# Fitting a nanobody to an Smr domain

A phenylalanine follows a pair of leucines on one helix of the target, an Smr domain-containing protein from a Marinimicrobia bacterium. Charged residues flank this hydrophobic stretch.

Target sequence: MDIIDLHGLKHSDGKLKVLLFIEKNLDNLPIEIITGNSIEMQKIVKDVADSFELKISFPNHKNLGSLIITEKY

Starting nanobody: QVQLVESGGGLVQAGGSLRLSCAASGRIDGVSAMAWFRRAPGKEREFVAAILFSARYTYYTDSVKGRFTISRDHAKNTVSLQMNSLRPEDTAVYYCAAASFDSRSNGMSFSWGQGTRVTVSA

Co-folded model of the target and the binder:
């Protein structure tokens, strides 16, 4: 599973990284995006995943610093 | 190295339109996306729009959706930003960026243009 780490990045710079990473891996799901504790970065990832019609989830209930991107169906 | 040259900025009244262009040259075969960012006076640089080359996917920040259109011109190395229904809050220096993906590190590198100024008067 491919992983990108966005924690500590400015939110605007992270948006382009999320866009390109998701697009490059549309045929290689699932992927993981490390957001850290940033609610704003989590929203960015969710908004981008939604625009590709993909689903996001947390890896587990104890790991809220990452998001897993999967196909919706 | 990728060189980026922006053009098309200027002064326009609110409600008006401008079309920005960004010409890319140099080592462009590794470029996977191009984007527009902007910096308003006293503010941090913010994302505006991107076009991802392989899927021709476009993405916009919420404040410009429905007003701005990013497109890749028939020249293939030129990306444009059509800006309609301009508002004073769109006043900024607009920067073109090109993103190259390094599969070895899953990292990305950006090249930046020098910027083109857009002023929208009330």
């Amino acid at each position: 599973m491919d992983i990108i780490d966005l924690h500590g990045l400015k939110h605007s710079d992270g948006k382009l990284k999320v866009l390109l990473f998701i697009e490059k891996n549309l045929d290689n799901l699932p992927i993981e995006i490390i957001t850290g504790n940033s609610i704003e970065m989590q929203k960015i990832v969710k908004d981008v995943a939604d625009s590709f019609e993909l689903k996001i989830s947390f890896p587990n209930h104890k790991n809220l610093g990452s998001l897993i991107i999967t196909e919706k169906y | 190295q990728v060189q980026l040259v922006e053009s098309g900025g200027g002064l326009v009244q609110a409600g008006g339109s401008l079309r920005l262009s960004c010409a890319a040259s140099g080592r462009i075969d590794g470029v996977s996306a191009m984007a527009w960012f902007r910096r308003a006076p006293g503010k941090e640089r913010e994302f505006v729009a991107a076009i991802l080359f392989s899927a021709r996917y476009t993405y916009y920040t919420d404040s410009v959706k429905g007003r701005f259109t990013i497109s890749r011109d028939h020249a293939k190395n030129t990306v444009s930003l059509q800006m309609n229904s301009l508002r004073p809050e769109d006043t900024a220096v607009y920067y073109c960026a090109a993103a190259s993906f390094d599969s070895r590190s899953n990292g990305m590198s950006f090249s930046w243009g020098q910027g083109t100024r857009v002023t929208v008067s009330a």

All structures and outcomes here are computed predictions, with no experiment behind them. Numbering is sequential along each chain, and residues belong to the nanobody unless marked as the target's.

## 1. Ala55, Tyr57 and Phe110

The first variant has arginine in place of Ala55 and phenylalanine in place of Tyr57, both in CDR2, and leucine in place of Phe110 in CDR3. The starting design has no reliable pose from which to read contacts.

The variant ranks higher and becomes the baseline. Arg55 forms salt bridges with target Glu23 and Asp27, makes a backbone hydrogen bond to that glutamate and rests against target Leu26. Phe57 meets target Phe52, while Leu110 touches target Asp13, Leu16 and Lys17. Charge pairing and hydrophobic burial may both help, but no edit can be credited alone.

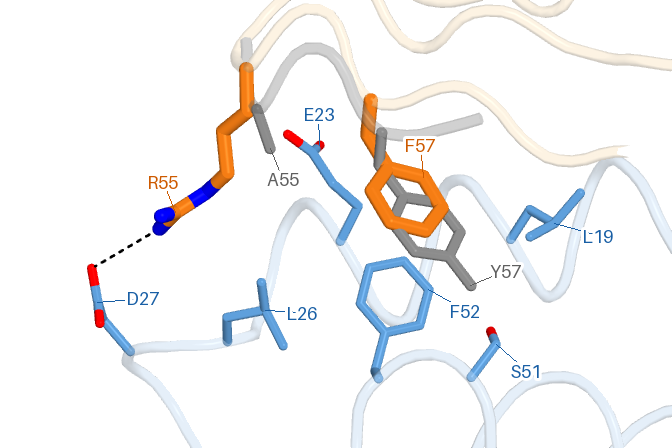
Arginine at 55 and phenylalanine at 57 near target Glu23, Asp27 and Phe52, with old side chains gray, new ones orange and target residues blue. Throughout, dashed lines are the polar contacts of just the one model drawn; the text goes by what most predictions agree on, which may be fewer bonds.

## 2. Arg55

Lysine goes in place of Arg55, the partner of target Glu23, Leu26 and Asp27. Predicted affinity is essentially unchanged, and arginine stays. Lysine keeps only the backbone hydrogen bond, suggesting that the salt bridges add little.

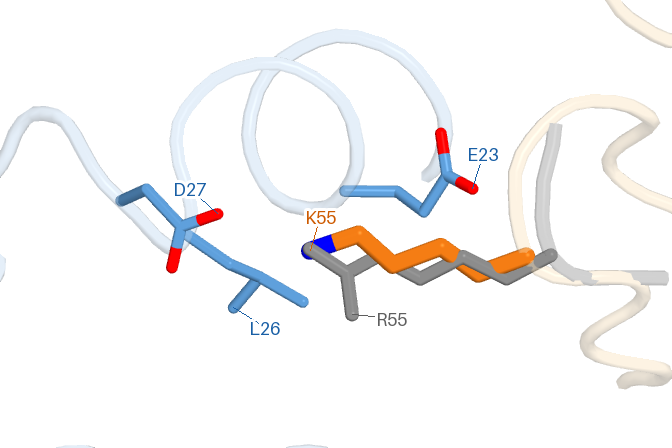
Lysine in place of Arg55, with target Glu23, Leu26 and Asp27.

## 3. Ser32

In CDR1, tyrosine goes in place of Ser32, which lies against target Leu20. The edit is predicted to impair binding. Tyr32 and now Leu52 touch that leucine, but Arg55 loses its backbone hydrogen bond and framework Phe47 leaves target Leu19. The ring may crowd the interface.

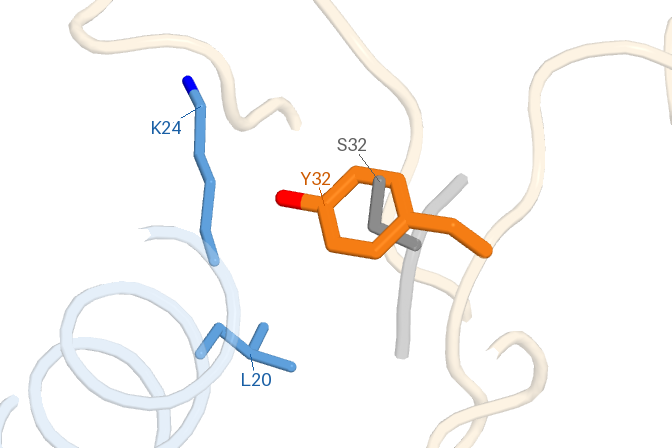
Tyrosine in place of Ser32, with target Leu20 and Lys24.

## 4. Ala35, Tyr59 and Leu110

This variant puts isoleucine in place of Ala35, histidine in place of Tyr59 and proline in place of Leu110. Ala35 in CDR1 and Leu110 both touch target Leu16; Tyr59 in CDR2 touches target Leu19 and Ser51.

It ranks lower. Ile35 keeps its contact and His59 hydrogen-bonds to target Ser51, but Pro110 only grazes target Leu16, and Ser32, Leu52 and Arg55 lose interactions. These losses may outweigh the new bond.

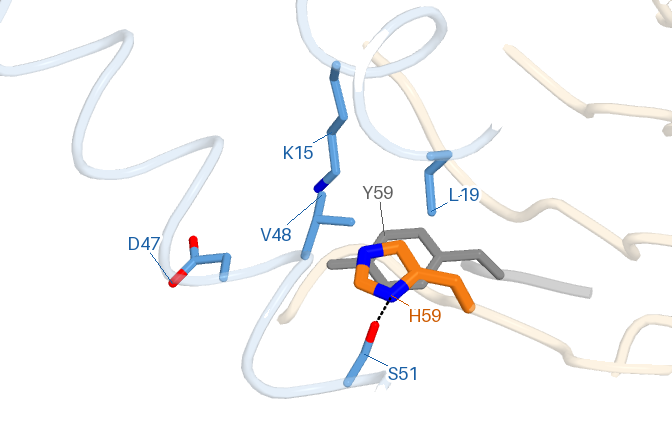
Histidine in place of Tyr59, with target Lys15, Leu19, Val48 and Ser51.

## 5. Arg55, Tyr59 and Ala99

Methionine goes in place of Arg55, alanine in place of Tyr59 and proline in place of CDR3's Ala99. Their old partners include target Glu23, Leu19 and Leu16, respectively. Predicted affinity is far lower, and no dependable pose emerges. Losing the ring or constraining the CDR3 backbone could be responsible.

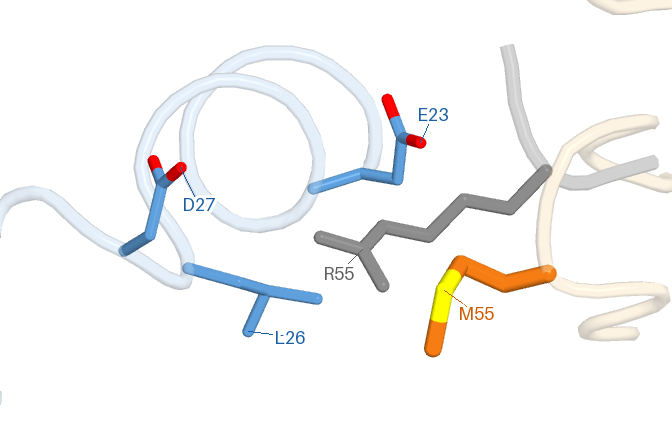
Methionine in place of Arg55, with target Glu23, Leu26 and Asp27.

## 6. Arg55, Tyr59 and Met108

Asparagine in place of Arg55 and leucine in place of Tyr59 alter the residues facing target Glu23 and Leu19. Tyrosine also goes in place of CDR3's Met108, which contacts target Lys17, Leu20 and Phe21.

The variant ranks about level with the baseline, which stays. The nanobody shifts: Asn55 meets target Phe52, Leu59 reaches target Lys15 and Ile44, and Tyr108 retains target Leu20. New interactions, including a salt bridge from Glu44 to target Lys10, may offset those lost.

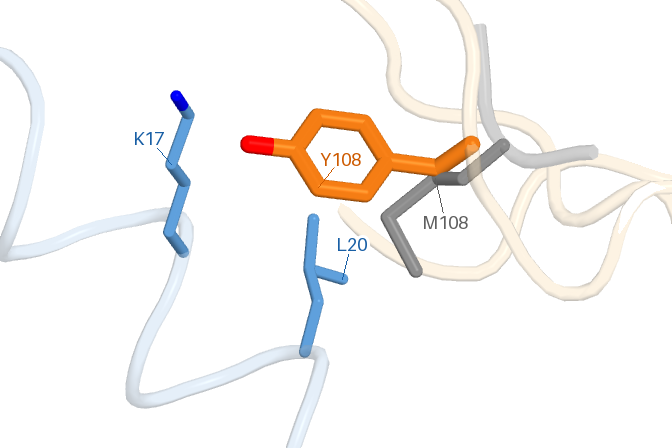
Tyrosine in place of Met108 near target Lys17 and Leu20, with the old binder overlaid on the new pose.

## 7. Ser54, Tyr59 and Ala99

Here threonine stands in place of Ser54, phenylalanine in place of Tyr59 and histidine in place of Ala99. Ser54 skims target Glu23, Tyr59 meets target Leu19 and Ser51, and Ala99 abuts target Leu16. The combination is expected to reduce affinity. Its pose is uncertain, perhaps because histidine overfills the alanine's space.

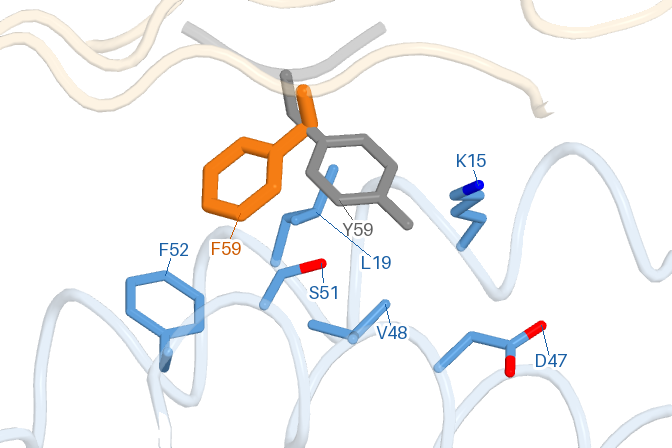
Phenylalanine in place of Tyr59, with target Leu19 and Ser51.

## 8. Ala50, Tyr59 and Met108

The edits are tryptophan in place of Ala50, valine in place of Tyr59 and aspartate in place of Met108. Ala50 in CDR2 brushes target Leu16 and Leu19; the others lean on target Leu19 and Leu20, respectively. The variant ranks far lower and cannot be placed reliably. Added bulk and a charge beside leucines are both plausible causes.

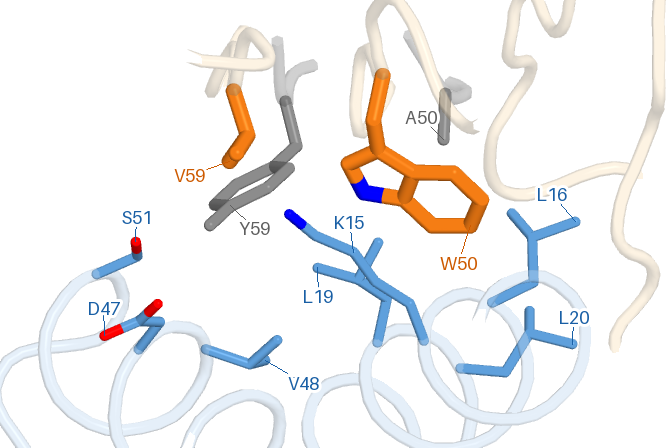
Valine at 59 and tryptophan at 50, with target Leu16, Leu19 and Ser51.

## 9. Phe57, Tyr59 and Ala99

Proline goes in place of Phe57, glutamate in place of Tyr59 and glycine in place of Ala99, residues that touch target Phe52, Leu19 and Leu16, respectively. Together they are predicted to impair binding. Glu59 keeps target Leu19 and hydrogen-bonds to target Ser51, but Pro57 has no lasting contact and Gly99 only faint ones. Less hydrophobic surface is probably buried.

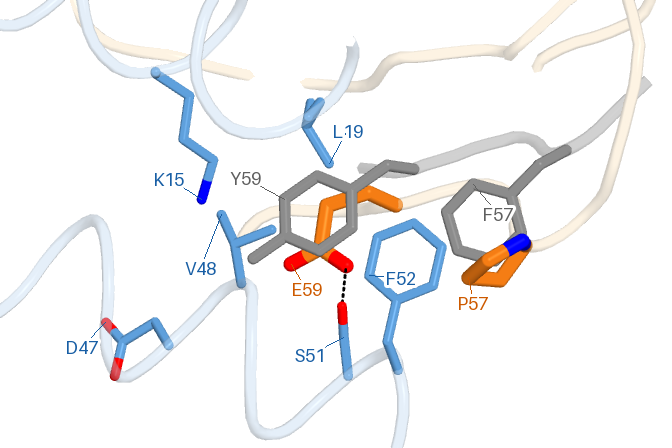
Glutamate at 59 and proline at 57, with target Leu19, Ser51 and Phe52.

## 10. Ser32, Leu52 and Tyr59

This variant carries threonine in place of Ser32, phenylalanine in place of Leu52 and tryptophan in place of Tyr59. Ser32 touches target Leu20, while the two CDR2 residues share target Leu19. Predicted affinity is much lower, with no trustworthy pose. Every edit adds bulk, so crowding is a reasonable inference.

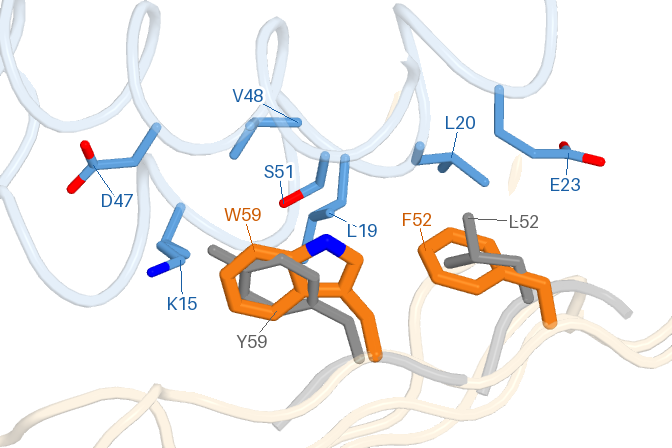
Tryptophan at 59 and phenylalanine at 52, with target Leu19, Glu23 and Ser51.

## 11. Ala50

Phenylalanine goes in place of Ala50, which only just reaches target Leu16 and Leu19. The edit is expected to reduce affinity sharply, and the pose becomes uncertain. Light contact need not mean spare room: this position apparently cannot hold a ring.

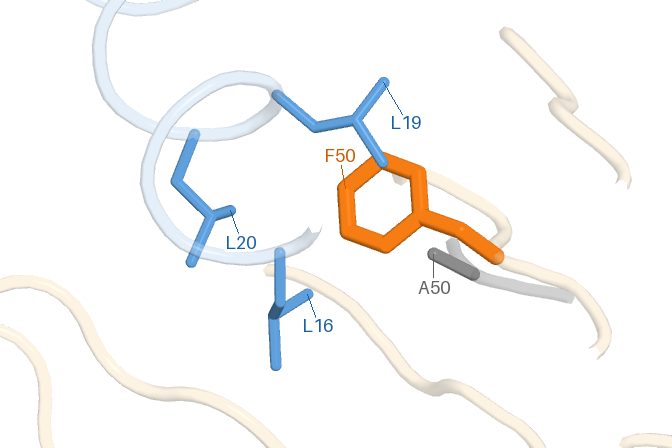
Phenylalanine in place of Ala50, with target Leu16, Leu19 and Leu20.

## 12. Ser54

Glycine goes in place of Ser54, a CDR2 residue grazing target Glu23. This is predicted to improve binding and joins the baseline. The local contact stays faint; elsewhere, Leu52 gains target Leu20 as Ser32 loses it, and Asn106 hydrogen-bonds to target Asp2. Local contacts do not explain the gain, though glycine may ease the loop's turn.

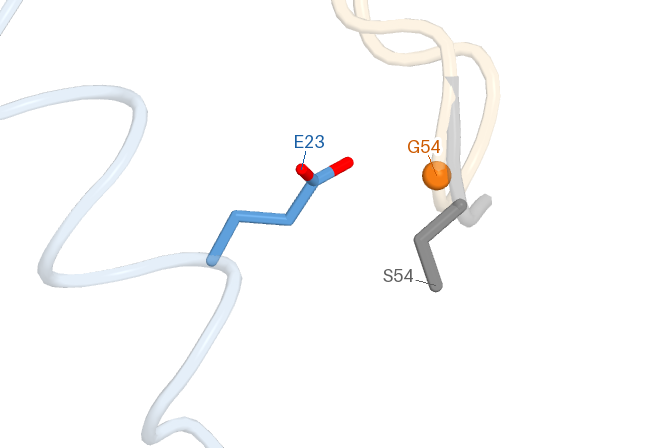
Glycine in place of Ser54, with target Glu23.

## 13. Thr58, Phe101 and Asn106

Lysine goes in place of Thr58, methionine in place of Phe101 and histidine in place of Asn106. Thr58 has no stable target partner. In CDR3, Phe101 touches target Leu20, Phe21 and Lys24, while Asn106 hydrogen-bonds to target Asp2, Lys24 and the Ile3 backbone.

Predicted affinity is higher, and all three edits enter the baseline. Lys58 remains unengaged and Met101 adds target Lys17. His106 keeps the bond to target Asp2, loses the others and still lies against target Ile4 and Phe21. Framework Arg45 gains a backbone hydrogen bond to target Ser12. Flexible methionine may fit the helix better, though its effect is not isolated.

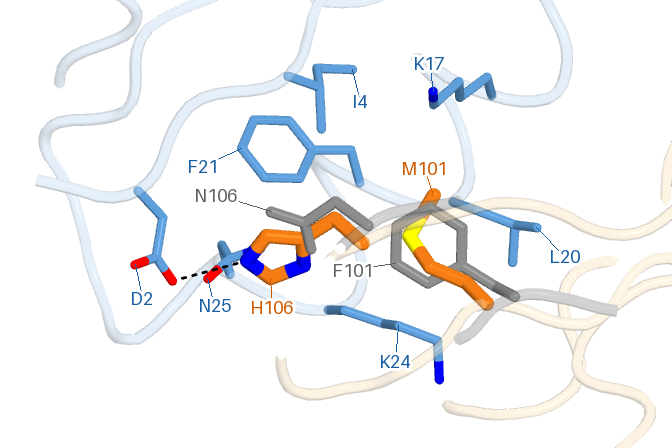
Histidine at 106 and methionine at 101, with target Asp2, Lys17, Phe21 and Lys24.

## 14. Ser32

Isoleucine goes in place of Ser32, which now hydrogen-bonds to target Lys24. The variant ranks far lower. Ile32 trades that bond for contact with target Leu20, while Phe47, Phe57 and Ala99 lose contacts. As with tyrosine, a larger side chain seems to disturb the wider fit.

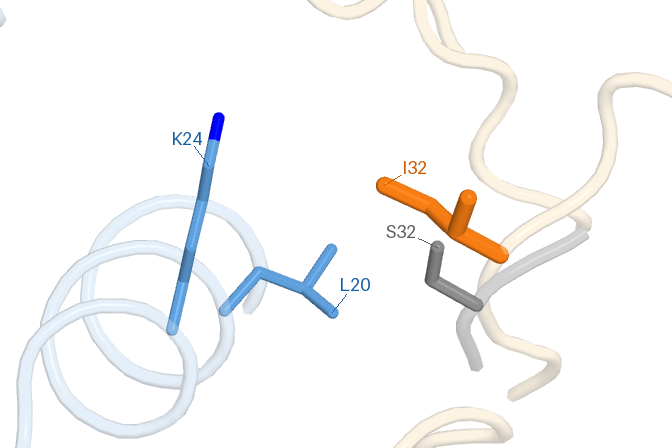
Isoleucine in place of Ser32, with target Leu20 and Lys24.

## 15. Arg56, Met101 and Leu110

The edits are glycine in place of Arg56, phenylalanine in place of Met101 and alanine in place of Leu110. Arg56 skims target Glu23, Met101 spans target Lys17 to Lys24, and Leu110 now only brushes target Asp13 and Leu16.

They are expected to reduce affinity. Phe101 adds target Ile4, but Ala110 disengages, Arg45 loses its hydrogen bond and Asp62 approaches target Asp47. The lost bond and like-charge repulsion may both contribute.

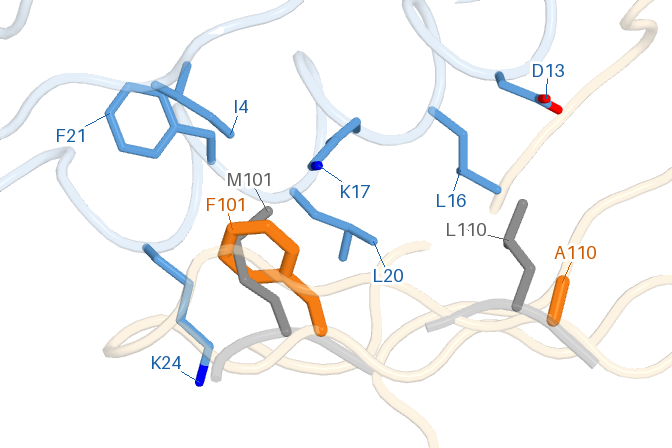
Phenylalanine at 101 and alanine at 110, with target Ile4, Asp13, Leu16 and Phe21.

## 16. Ser32, Tyr59 and Met101

Asparagine goes in place of Ser32, the partner of target Lys24, and valine in place of both Tyr59 and Met101. Tyr59 now covers target Lys15, Leu19, Val48 and Ser51; Met101 covers target Lys17, Leu20, Phe21 and Lys24.

Predicted affinity is lower. Asn32 preserves the hydrogen bond, but Val59 reaches only target Leu19 and Val101 only target Lys24. The valines are probably too short.

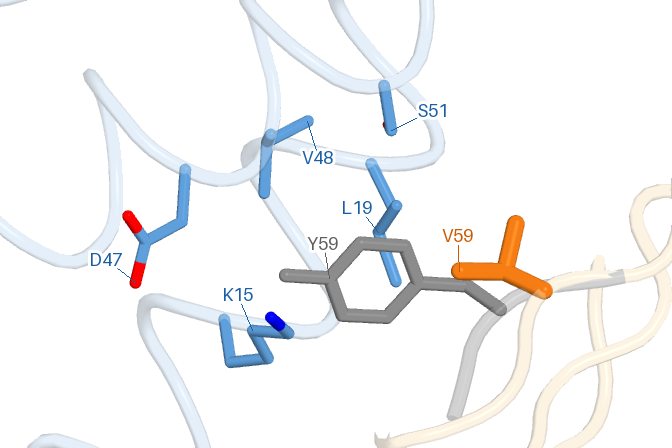
Valine in place of Tyr59, with target Lys15, Leu19, Val48 and Ser51.

## What this target wants

The best design combines variants 1, 12 and 13, carrying Gly54, Arg55, Phe57, Lys58, Met101, His106 and Leu110. It ranks far higher than the start, with a confidently predicted interface.

Final nanobody: QVQLVESGGGLVQAGGSLRLSCAASGRIDGVSAMAWFRRAPGKEREFVAAILFGRRFKYYTDSVKGRFTISRDHAKNTVSLQMNSLRPEDTAVYYCAAASMDSRSHGMSLSWGQGTRVTVSA

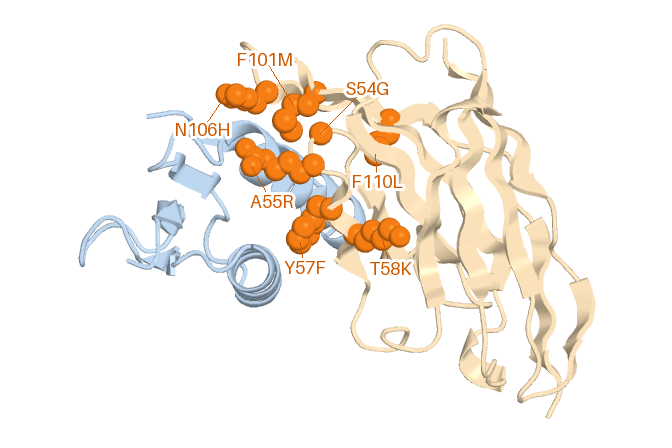
The final complex, with the target pale blue, the nanobody pale orange and side chains that differ from the start as orange spheres.

The predictions favor hydrophobic cover over target Leu16, Leu19, Leu20 and Phe21, supplied by alanines at 33, 35 and 99, framework Phe37 and Phe47, Leu52, and flexible methionines at 101 and 108. Aromatic rings at 57 and 59 extend it toward target Val48, Ser51 and Phe52. Every variant replacing Tyr59 ranks level or lower, though each carries other edits.

At the rim, the favored design pairs Ser32 with target Lys24, His106 with target Asp2, and Arg55 with target Glu23 and Asp27, although lysine serves about as well at 55. The predictions also favor keeping 32, 50 and 54 small. They argue most clearly against bulk at 32 and 50, and more tentatively against introducing proline or shortening the side chains that cover the target's helices.